# An antibody meets an arginine on a CRM domain

An arginine, long and positively charged, projects from a helix in the middle of this binding site. The target is a CRM domain-containing protein from Sulfodiicoccus acidiphilus, and the binder is an antibody Fv. Every structure and binding effect described here is predicted by computation, not measured.

Target sequence: MSVGKRGLTEGSLNEISKRLKREGILKVRMRVAVEDRERFAVDASRRLGAKLLEVRGNTFIVVRDEASTGRGKGSS

Starting binder: VH: EVQLVESGGGLVQPDGSLRLSCAVSGYTLSGSYESNWIRQAPGKGLEWVASVVLRGIAYYNPSVKGRITISRDDSKNTFYLQMNSLRAEDTAVYYCARLSLRRDSSRFDVWGQGTLVTVSS VL: DIQLTQSPSSLSASVGDRVTITCRASQSLGPYSPVGLNWYQQKPGKAPKLLIYAASNLQSGVPSRFSGSGSGTDFTLTISSLQPEDFATYYCQQSYSVPLTFGQGTKVEIK

Predicted structure:
């Protein structure tokens, strides 16, 4: 899935969280400037409460952490 | 019991180098927590210095960019702060801290006791 | 970058007083979701201790006289009845985006 220039919205966070809960691991495409990609991925993983596994090119991979998602997944 | 213990602080000359260590027990660095250094100059507030998120991905406060490197060794359950070209303004207590990840509520839930770095003038 | 400005920088209070500390962010920390705005207490010579996370949630083991509120750019920490052990410096901190930042601190002193 893709996340664009407007950053992480509540709607996109909810969608990513739903897919991550279902699939356990998710690859996300970033439509942001090259120099902002690592920052965007780190900010995203922290806001999702998910483990950042990889940042490569314009994509990043997050993994559902059973302990992390169990503690905070439903509280937003 | 989760503990973070800093070591490696001390007196160092300007333009010198120092390596701080944070030994972690009660959880593994390869898990869902991020490893951070936070410093506090004498009589001043708290300043985030660096995070290591993943092997090869680290993030720095612009104020220390280019002089400071955070790293981790998962086999030793320890992370580090390598400080080079030290200046008087780097004099501070350096805390290691764990960032607990939660949806829009990530926070520093466990801190070490701190280690003092003094850069003599 | 997101700057956090606390008010006041210091205050003097007596045991039993109600104390309110504010934290203002230079950018909204998100109008729709729990916000990564946290509060810490620090006593001299000691590491900071987490009190409040996500603006209003009390950390385990923290007395109920501490509470937090706010959204967007304006946040408050309240101590409903100040105790002798509450004389300390308090910091707000945001985890919304890198670089992670702290407020400048509010020192609460005995009157």
């Amino acid at each position: 899935m893709s996340v664009g220039k407007r950053g992480l919205t509540e709607g996109s966070l909810n969608e990513i969280s739903k897919r991550l809960k279902r699939e356990g691991i998710l690859k996300v495409r970033m439509r942001v400037a090259v120099e902002d990609r690592e920052r965007f991925a780190v900010d995203a993983s922290r806001r999702l409460g998910a483990k950042l596994l990889e940042v490569r090119g314009n994509t990043f991979i997050v993994v559902r952490d059973e302990a992390s998602t169990g503690r905070g997944k439903g509280s937003s | 019991e989760v503990q973070l213990v800093e070591s490696g602080g001390g007196l160092v000359q300007p333009d010198g180098s120092l390596r701080l260590s944070c030994a972690v027990s009660g959880y593994t660095l390869s898990g869902s927590y991020e490893s951070n250094w936070i410093r506090q100059a004498p009589g001043k507030g708290l300043e985030w210095v660096a995070s290591v998120v993943l092997r090869g991905i680290a993030y720095y406060n612009p104020s220390v960019k280019g002089r400071i490197t955070i790293s981790r060794d998962d086999s030793k359950n320890t992370f580090y702060l390598q400080m080079n070209s030290l200046r008087a303004e780097d004099t501070a207590v350096y805390y290691c801290a764990r960032l607990s990840l939660r949806r829009d509520s990530s926070r520093f839930d466990v801190w070490g006791q701190g280690t003092l770095v003094t850069v003599s003038s | 970058d997101i700057q956090l400005t606390q008010s006041p920088s210091s205050l003097s209070a007596s045991v039993g007083d109600r104390v309110t500390i504010t934290c203002r962010a230079s950018q909204s920390l998100g109008p729709y979701s729990p916000v990564g705005l946290n509060w810490y207490q620090q006593k001299p010579g000691k590491a900071p201790k987490l009190l409040i996370y996500a603006a209003s949630n009390l950390q385990s083991g923290v007395p109920s006289r501490f509470s937090g509120s706010g959204s967007g750019t304006d946040f408050t920490l309240t101590i409903s009845s100040l105790q002798p052990e509450d004389f300390a410096t308090y910091y707000c901190q945001q985890s919304y985006s890198v670089p992670l930042t702290f407020g400048q601190g509010t020192k609460v002193e005995i009157k």

That arginine is Arg46, and the heavy and light chains both reach it. Binder residues carry the prefix H: or L: and are numbered sequentially along each chain; target residues have no prefix. Each variant is built on, and compared with, the best design so far, called the template.

## CDR-H3 and its neighbours

Q: Is the variant with H:arginine 103 to lysine and L:leucine 100 to lysine likely to gain or lose affinity?

A: Likely to lose affinity. In the template, H:Arg103 forms a salt bridge with Glu10 and hydrogen bonds with Asn14 and Ser17, while L:Leu100 rests against Arg46. The variant finds no reliable pose. A lysine beside Arg46 could be repelled, though either change may be responsible.

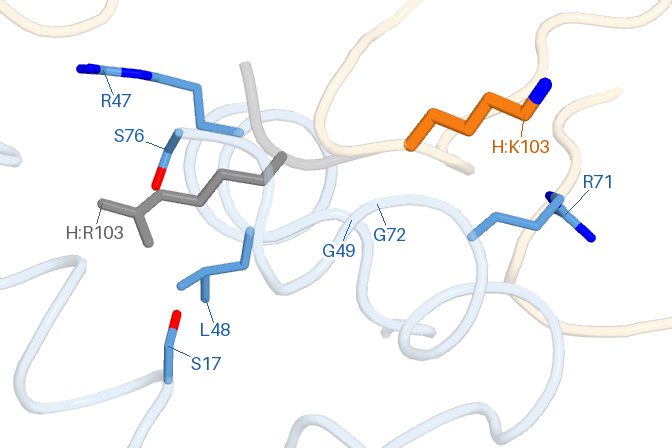
H:arginine 103 to lysine, overlaid on the template's pose near Ser17, Arg47 and Leu48, with the old side chain gray, the new one orange and target residues blue. These views use one predicted model apiece and draw its polar contacts as dashes; the discussion ignores those that don't recur across predictions.

Q: What do H:leucine 29 to phenylalanine, H:leucine 101 to isoleucine and H:arginine 103 to isoleucine do to the interaction?

A: They tighten it, by prediction, and this becomes the template. The pose shifts. H:Ile103 gives up the arginine's polar network and only grazes Gly49 and Ser68, while H:Arg102 gains a salt bridge with Asp65. H:Ile101 keeps the leucine's contacts with Arg46 and Gly49 and adds Ala50. Position H:29 has no lasting contact either way. The credit cannot be divided, but H:Arg103 is evidently dispensable.

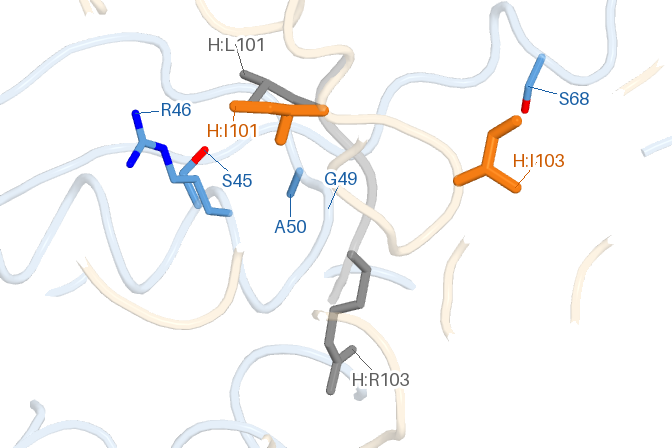
H:arginine 103 and H:leucine 101 to isoleucine near Arg46, Gly49, Ala50 and Ser68, with the old binder overlaid on the new pose.

Q: With H:tyrosine 59 to leucine and L:tyrosine 32 to phenylalanine, does the binder become less sticky?

A: No, it is predicted to become stickier, and both changes enter the template. H:Leu59 loses the tyrosine's hydrogen bonds to the backbone of Glu38 and Arg39 but still lies against Arg39 and Val42. L:Phe32 loses a hydrogen bond to Ser17, stays against Leu13, Asn14 and Ser17, and adds Leu48. Both surfaces may suit nonpolar side chains. Elsewhere, H:Ile103 gains a backbone hydrogen bond to Asp65.

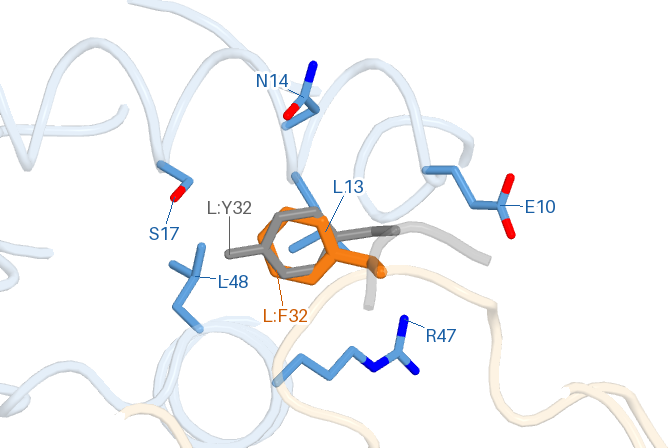
L:tyrosine 32 to phenylalanine beside Leu13, Asn14, Ser17 and Leu48.

Q: If we change H:aspartate 104 to asparagine and L:glycine 30 to glutamate, would binding suffer?

A: No, it is expected to hold steady, and the template stays. H:Asp104 paired with Arg47 at the start but has no stable contact in this template, and asparagine merely brushes Leu48 and Ser68. L:Glu30 loses the glycine's faint touch on Glu10. Little seems to be at stake at either position.

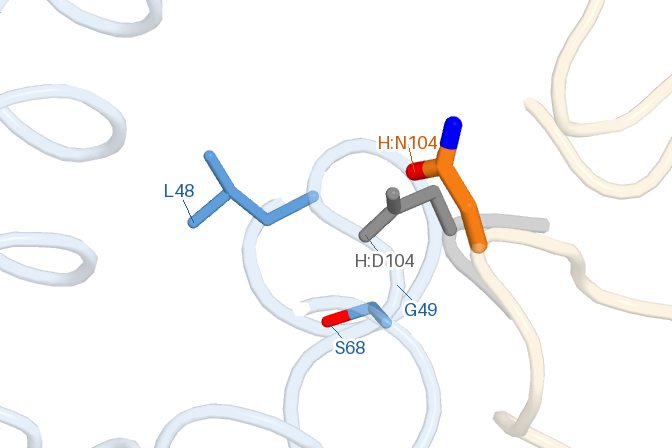
H:aspartate 104 to asparagine near Leu48, Gly49 and Ser68.

## Around Val42 and Asp65

Q: Do H:asparagine 36 to lysine and H:valine 53 to tryptophan leave binding intact?

A: No, they severely impair predicted binding, and no dependable pose emerges. In the template, H:Val53 sits against Val42 and H:Asn36 just reaches Arg46. Tryptophan may be too bulky there, and lysine would bring positive charge toward the arginine.

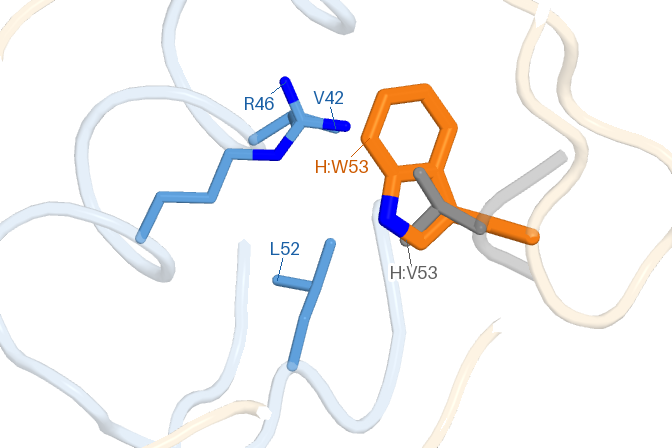
H:valine 53 to tryptophan, overlaid on the template's pose near Val42, Arg46 and Leu52.

Q: Is affinity likely to rise or fall with H:arginine 102 to aspartate and L:proline 34 to isoleucine?

A: Likely neither; affinity probably holds, and the template is kept. The charge reversal removes the salt bridge with Asp65, and L:Ile34 loses the proline's light contact with Arg47. Meanwhile H:Asp104 pairs with Arg64 and L:Val35 meets Arg47, which may compensate.

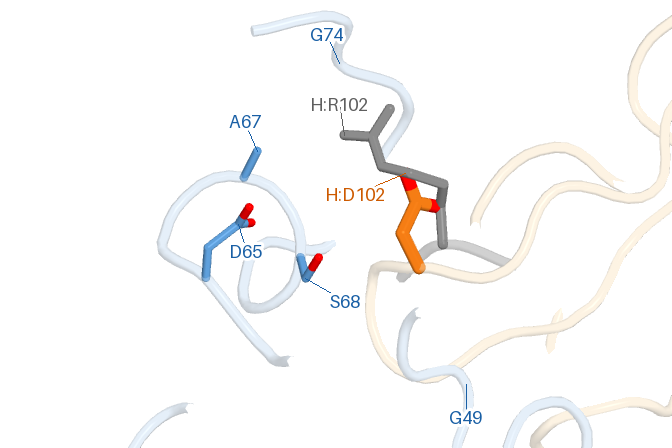
H:arginine 102 to aspartate near Gly49, Asp65, Ser68 and Gly74.

Q: What happens to the interaction with H:leucine 59 to arginine and L:glycine 30 to asparagine?

A: It loosens greatly in the model. The binder adopts a different pose, with H:Arg59 at Glu23 and Ile25, away from the leucine's partners Arg39 and Val42. L:Asn30 makes no lasting contact. Repulsion from Arg39 is a plausible cause, though untested on its own.

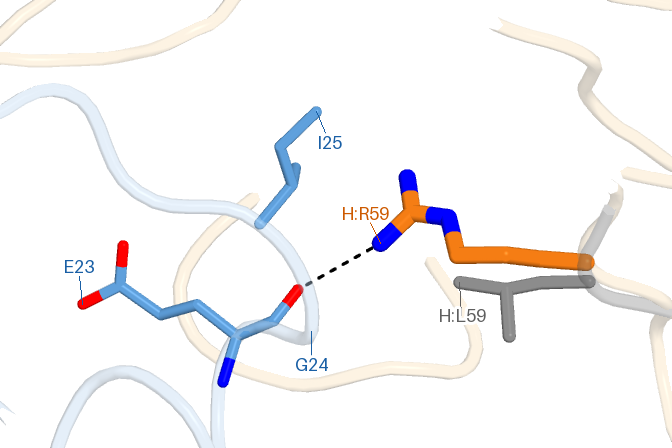
H:leucine 59 to arginine near Glu23, Gly24 and Ile25, with the old binder overlaid on the new pose.

## Along the helix from Arg39 to Arg47

Q: Do H:glycine 31 to serine, H:arginine 102 to aspartate and L:valine 98 to serine make the binder less sticky?

A: No, it is predicted to be about equally sticky, so the template stands. L:Ser98 keeps the valine's contact with Arg39 and backbone bond to Asp43, and adds hydrogen bonds to Asp43 and Arg46. H:Ser31 bonds to the backbone of Leu52, which glycine only skimmed. However, H:Asp102 and H:Ile103 lose their bonds to Asp65, so gains and losses may cancel.

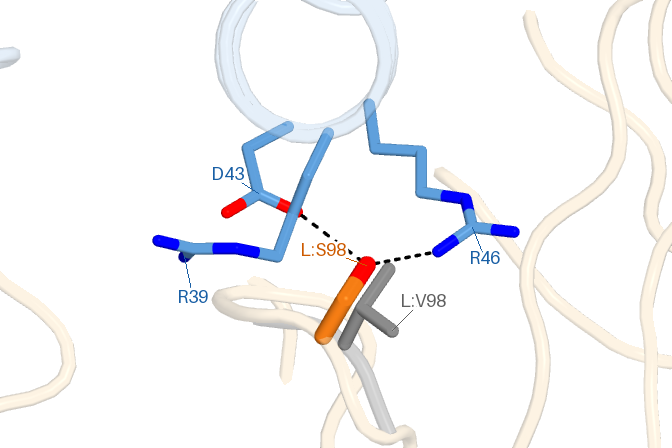
L:valine 98 to serine beside Arg39, Asp43 and Arg46.

Q: Would binding suffer from H:valine 53 to proline, H:serine 106 to aspartate and L:phenylalanine 32 to tyrosine?

A: Yes, predicted binding suffers badly, with no trustworthy pose. In the template, H:Val53 meets Val42, H:Ser106 bonds to the backbone of Arg46, and L:Phe32 covers Leu13 and Leu48. Earlier designs dock with L:Tyr32, so suspicion falls on the heavy chain. Proline may distort CDR-H2, and aspartate cannot normally donate a hydrogen bond as serine does.

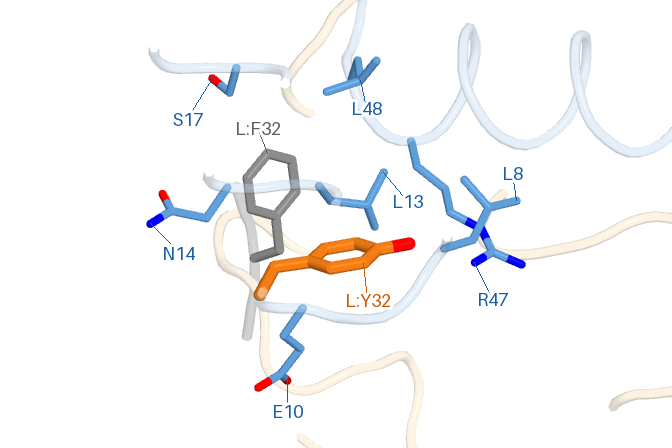
L:phenylalanine 32 to tyrosine, overlaid on the template's pose near Leu13, Asn14, Ser17 and Leu48.

Q: Does binding stay intact with H:glycine 31 to serine and L:valine 98 to threonine?

A: Yes, it is computed to be essentially untouched, and neither change is kept. L:Thr98 adds hydrogen bonds to Asp43 and Arg46, as serine does, and H:Ser31 settles against Lys51 and Leu52. These extra contacts bring no clear benefit.

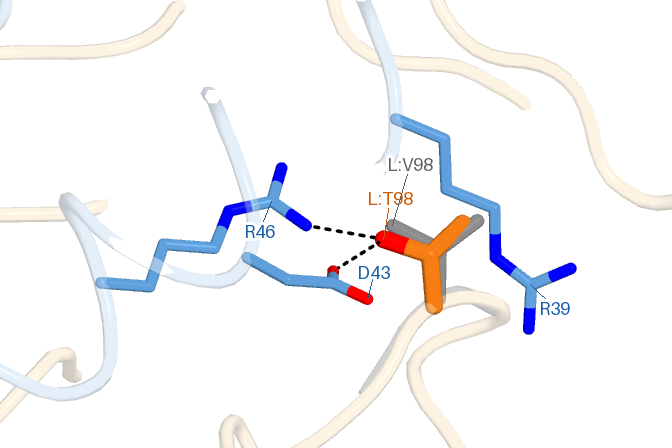
L:valine 98 to threonine beside Arg39, Asp43 and Arg46.

Q: Is a gain or a loss of affinity likely from L:serine 33 to asparagine, L:tyrosine 96 to phenylalanine and L:serine 97 to methionine?

A: A loss is likely. L:Phe96 holds Arg47 much as tyrosine does, L:Met97 remains at the fringe of the helix, and L:Asn33, like serine, has no stable partner. These contacts explain little. The losses lie elsewhere: L:Phe32 leaves Leu48, H:Leu54 leaves Glu54, and H:Ile103 drops its bond to Asp65.

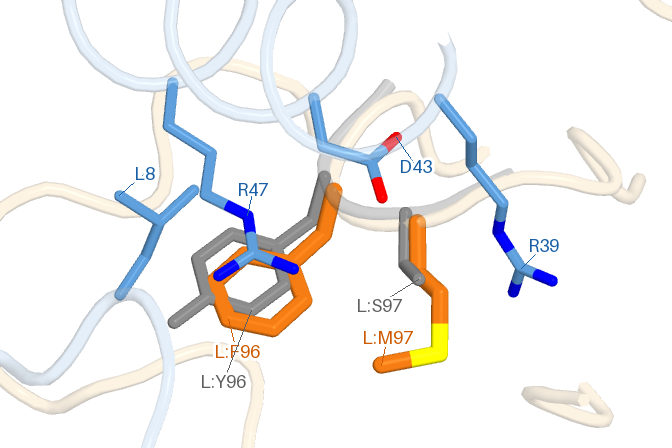
L:tyrosine 96 to phenylalanine and L:serine 97 to methionine near Arg39, Asp43 and Arg47.

## The strand from Lys51 to Leu53

Q: How do H:glycine 31 to glutamate and H:isoleucine 101 to leucine affect the interaction?

A: They are predicted to loosen it. H:Glu31 lies against Lys51 and Leu53 without forming a salt bridge. H:Leu101 keeps Arg46 but loses Gly49 and Ala50. Isoleucine's branching may fit this pose better, or glutamate may crowd the strand.

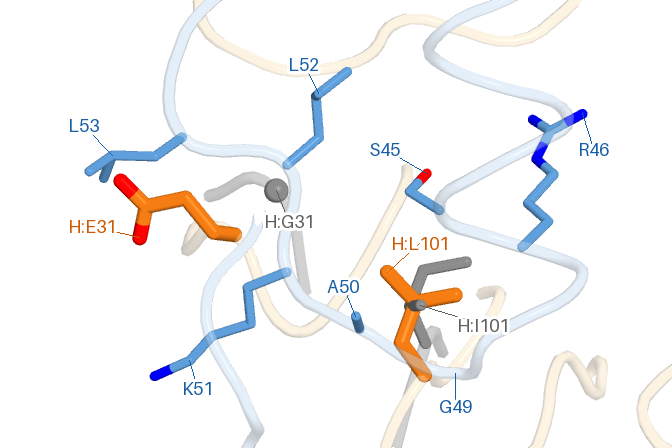
H:isoleucine 101 to leucine and H:glycine 31 to glutamate near Arg46, Gly49, Ala50, Lys51 and Leu53.

Q: Is the binder less sticky with H:glycine 31 to glutamine and L:serine 33 to aspartate?

A: Yes, far less sticky, by prediction. H:Gln31 presses against Lys51, while H:Ile101 loses Arg46 and H:Leu54 loses Glu54. L:Asp33 has no steady partner. Together with the glutamate variant, this suggests that H:31 has little room for long side chains, though the aspartate could also contribute.

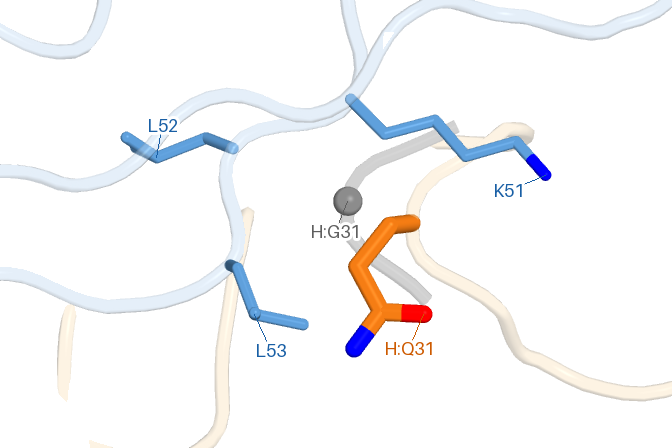
H:glycine 31 to glutamine beside Lys51, Leu52 and Leu53.

## Both sides of Arg46

Q: If we change L:serine 33 to glycine and L:valine 98 to serine, would binding suffer?

A: No, modelled binding improves, and this becomes the template. L:Ser98 again adds hydrogen bonds to Asp43 and Arg46, while H:Glu34 gains packing against Arg46 and H:Val53 against Leu52. L:Gly33 has no lasting contact but may let its loop relax. Earlier variants with a hydroxyl at L:98 only break even, so the gain belongs to the pair.

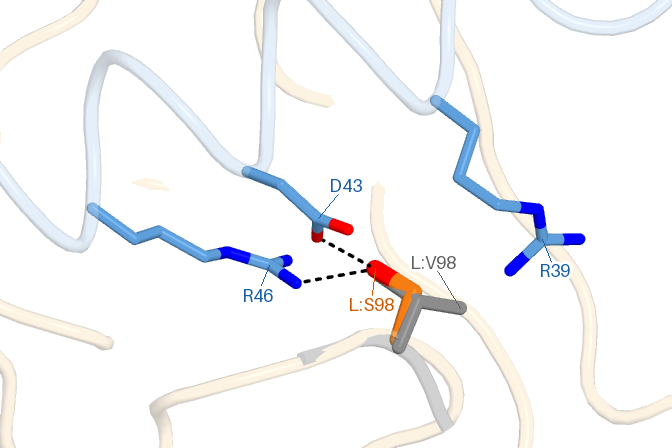
L:valine 98 to serine with Arg39, Asp43 and Arg46.

Q: Do H:glycine 31 to serine, H:leucine 59 to phenylalanine and H:arginine 102 to aspartate leave binding intact?

A: No, predicted binding falls sharply. H:Ser31 bonds to the Leu52 backbone, H:Asp102 meets Ser68, and H:Phe59 adds Glu38 to the leucine's contacts. But H:Ser51 loses its hydrogen bond to Arg46, H:Glu34 its packing there, and H:Val53 its contact with Leu52. The serine and aspartate are tolerated together in an earlier variant, making phenylalanine the main suspect. Since the starting design accommodates tyrosine here, ring size alone is an incomplete explanation.

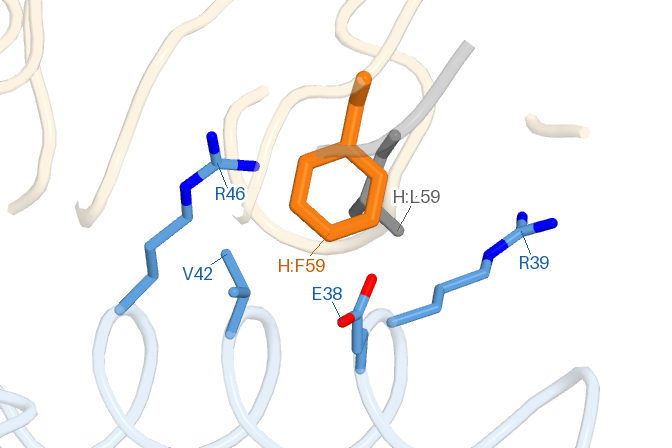
H:leucine 59 to phenylalanine beside Glu38, Arg39, Val42 and Arg46.

Q: Is the variant with L:serine 97 to aspartate and L:serine 98 to valine likely to gain or lose affinity?

A: Likely to lose affinity. L:Asp97 turns a marginal position into salt bridges with Arg39 and Arg47, but sits close to the like-charged Asp43. L:Val98 bonds to Arg39 and Asp43 through its backbone, yet lacks the hydroxyl that links Asp43 and Arg46. Repulsion, the missing hydroxyl or both may outweigh the new bridges.

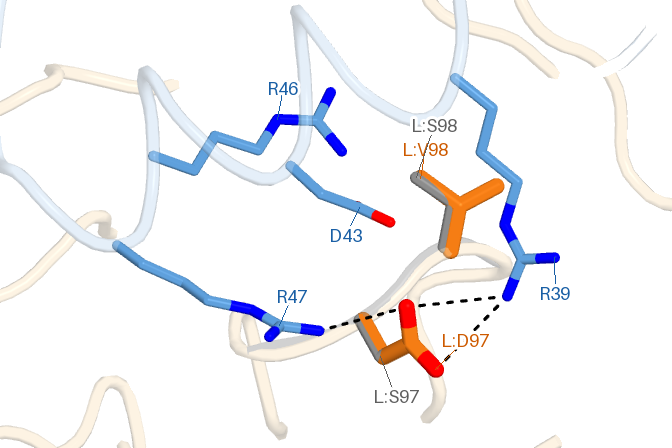
L:serine 98 to valine and L:serine 97 to aspartate near Arg39, Asp43, Arg46 and Arg47.

## What this target wants

The best design carries H:Phe29, H:Leu59, H:Ile101, H:Ile103, L:Phe32, L:Gly33 and L:Ser98. It is predicted to bind far better than the start, with a confidently modelled interface.

Final binder: VH: EVQLVESGGGLVQPDGSLRLSCAVSGYTFSGSYESNWIRQAPGKGLEWVASVVLRGIALYNPSVKGRITISRDDSKNTFYLQMNSLRAEDTAVYYCARLSIRIDSSRFDVWGQGTLVTVSS VL: DIQLTQSPSSLSASVGDRVTITCRASQSLGPFGPVGLNWYQQKPGKAPKLLIYAASNLQSGVPSRFSGSGSGTDFTLTISSLQPEDFATYYCQQSYSSPLTFGQGTKVEIK

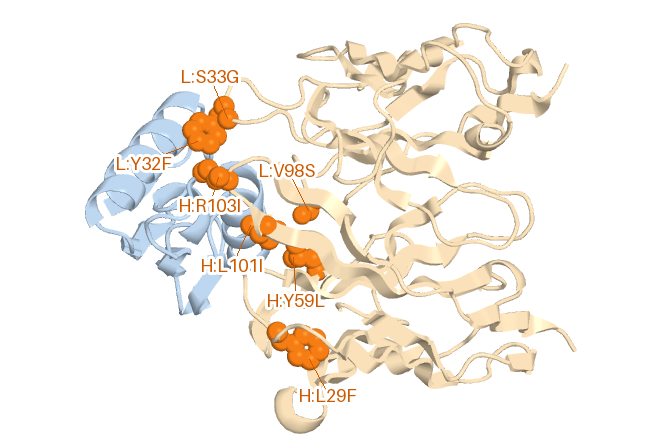
The final complex, with the target pale blue, the binder pale orange and side chains that differ from the start as orange spheres.

The predictions favor surrounding Arg46. H:Glu34 supplies the opposite charge; H:Ser51, H:Ser106 and L:Ser98 supply hydrogen bonds; and H:Leu99, H:Ile101 and L:Leu100 give nonpolar cover. L:Ser98 also ties in Asp43, while L:Tyr96 holds Arg47.

Around that core, they favor modest aliphatic side chains at H:53 and H:59 against Val42, with H:Leu54 and H:Ile57 along the strand. L:Phe32 suits the Leu13 and Leu48 patch, and H:Ile103 meets Asp65 without needing a charge. Small residues fare best at H:31 and L:33.

Most changes come in groups, so the cautions are inferences. The predictions argue against positive charge near Arg39 or Arg46, tryptophan or proline at H:53, phenylalanine at H:59, long side chains at H:31, and aspartate at H:106 or beside Asp43. On this mixed-charge surface, they favor a close fit around Arg46 over additional salt bridges.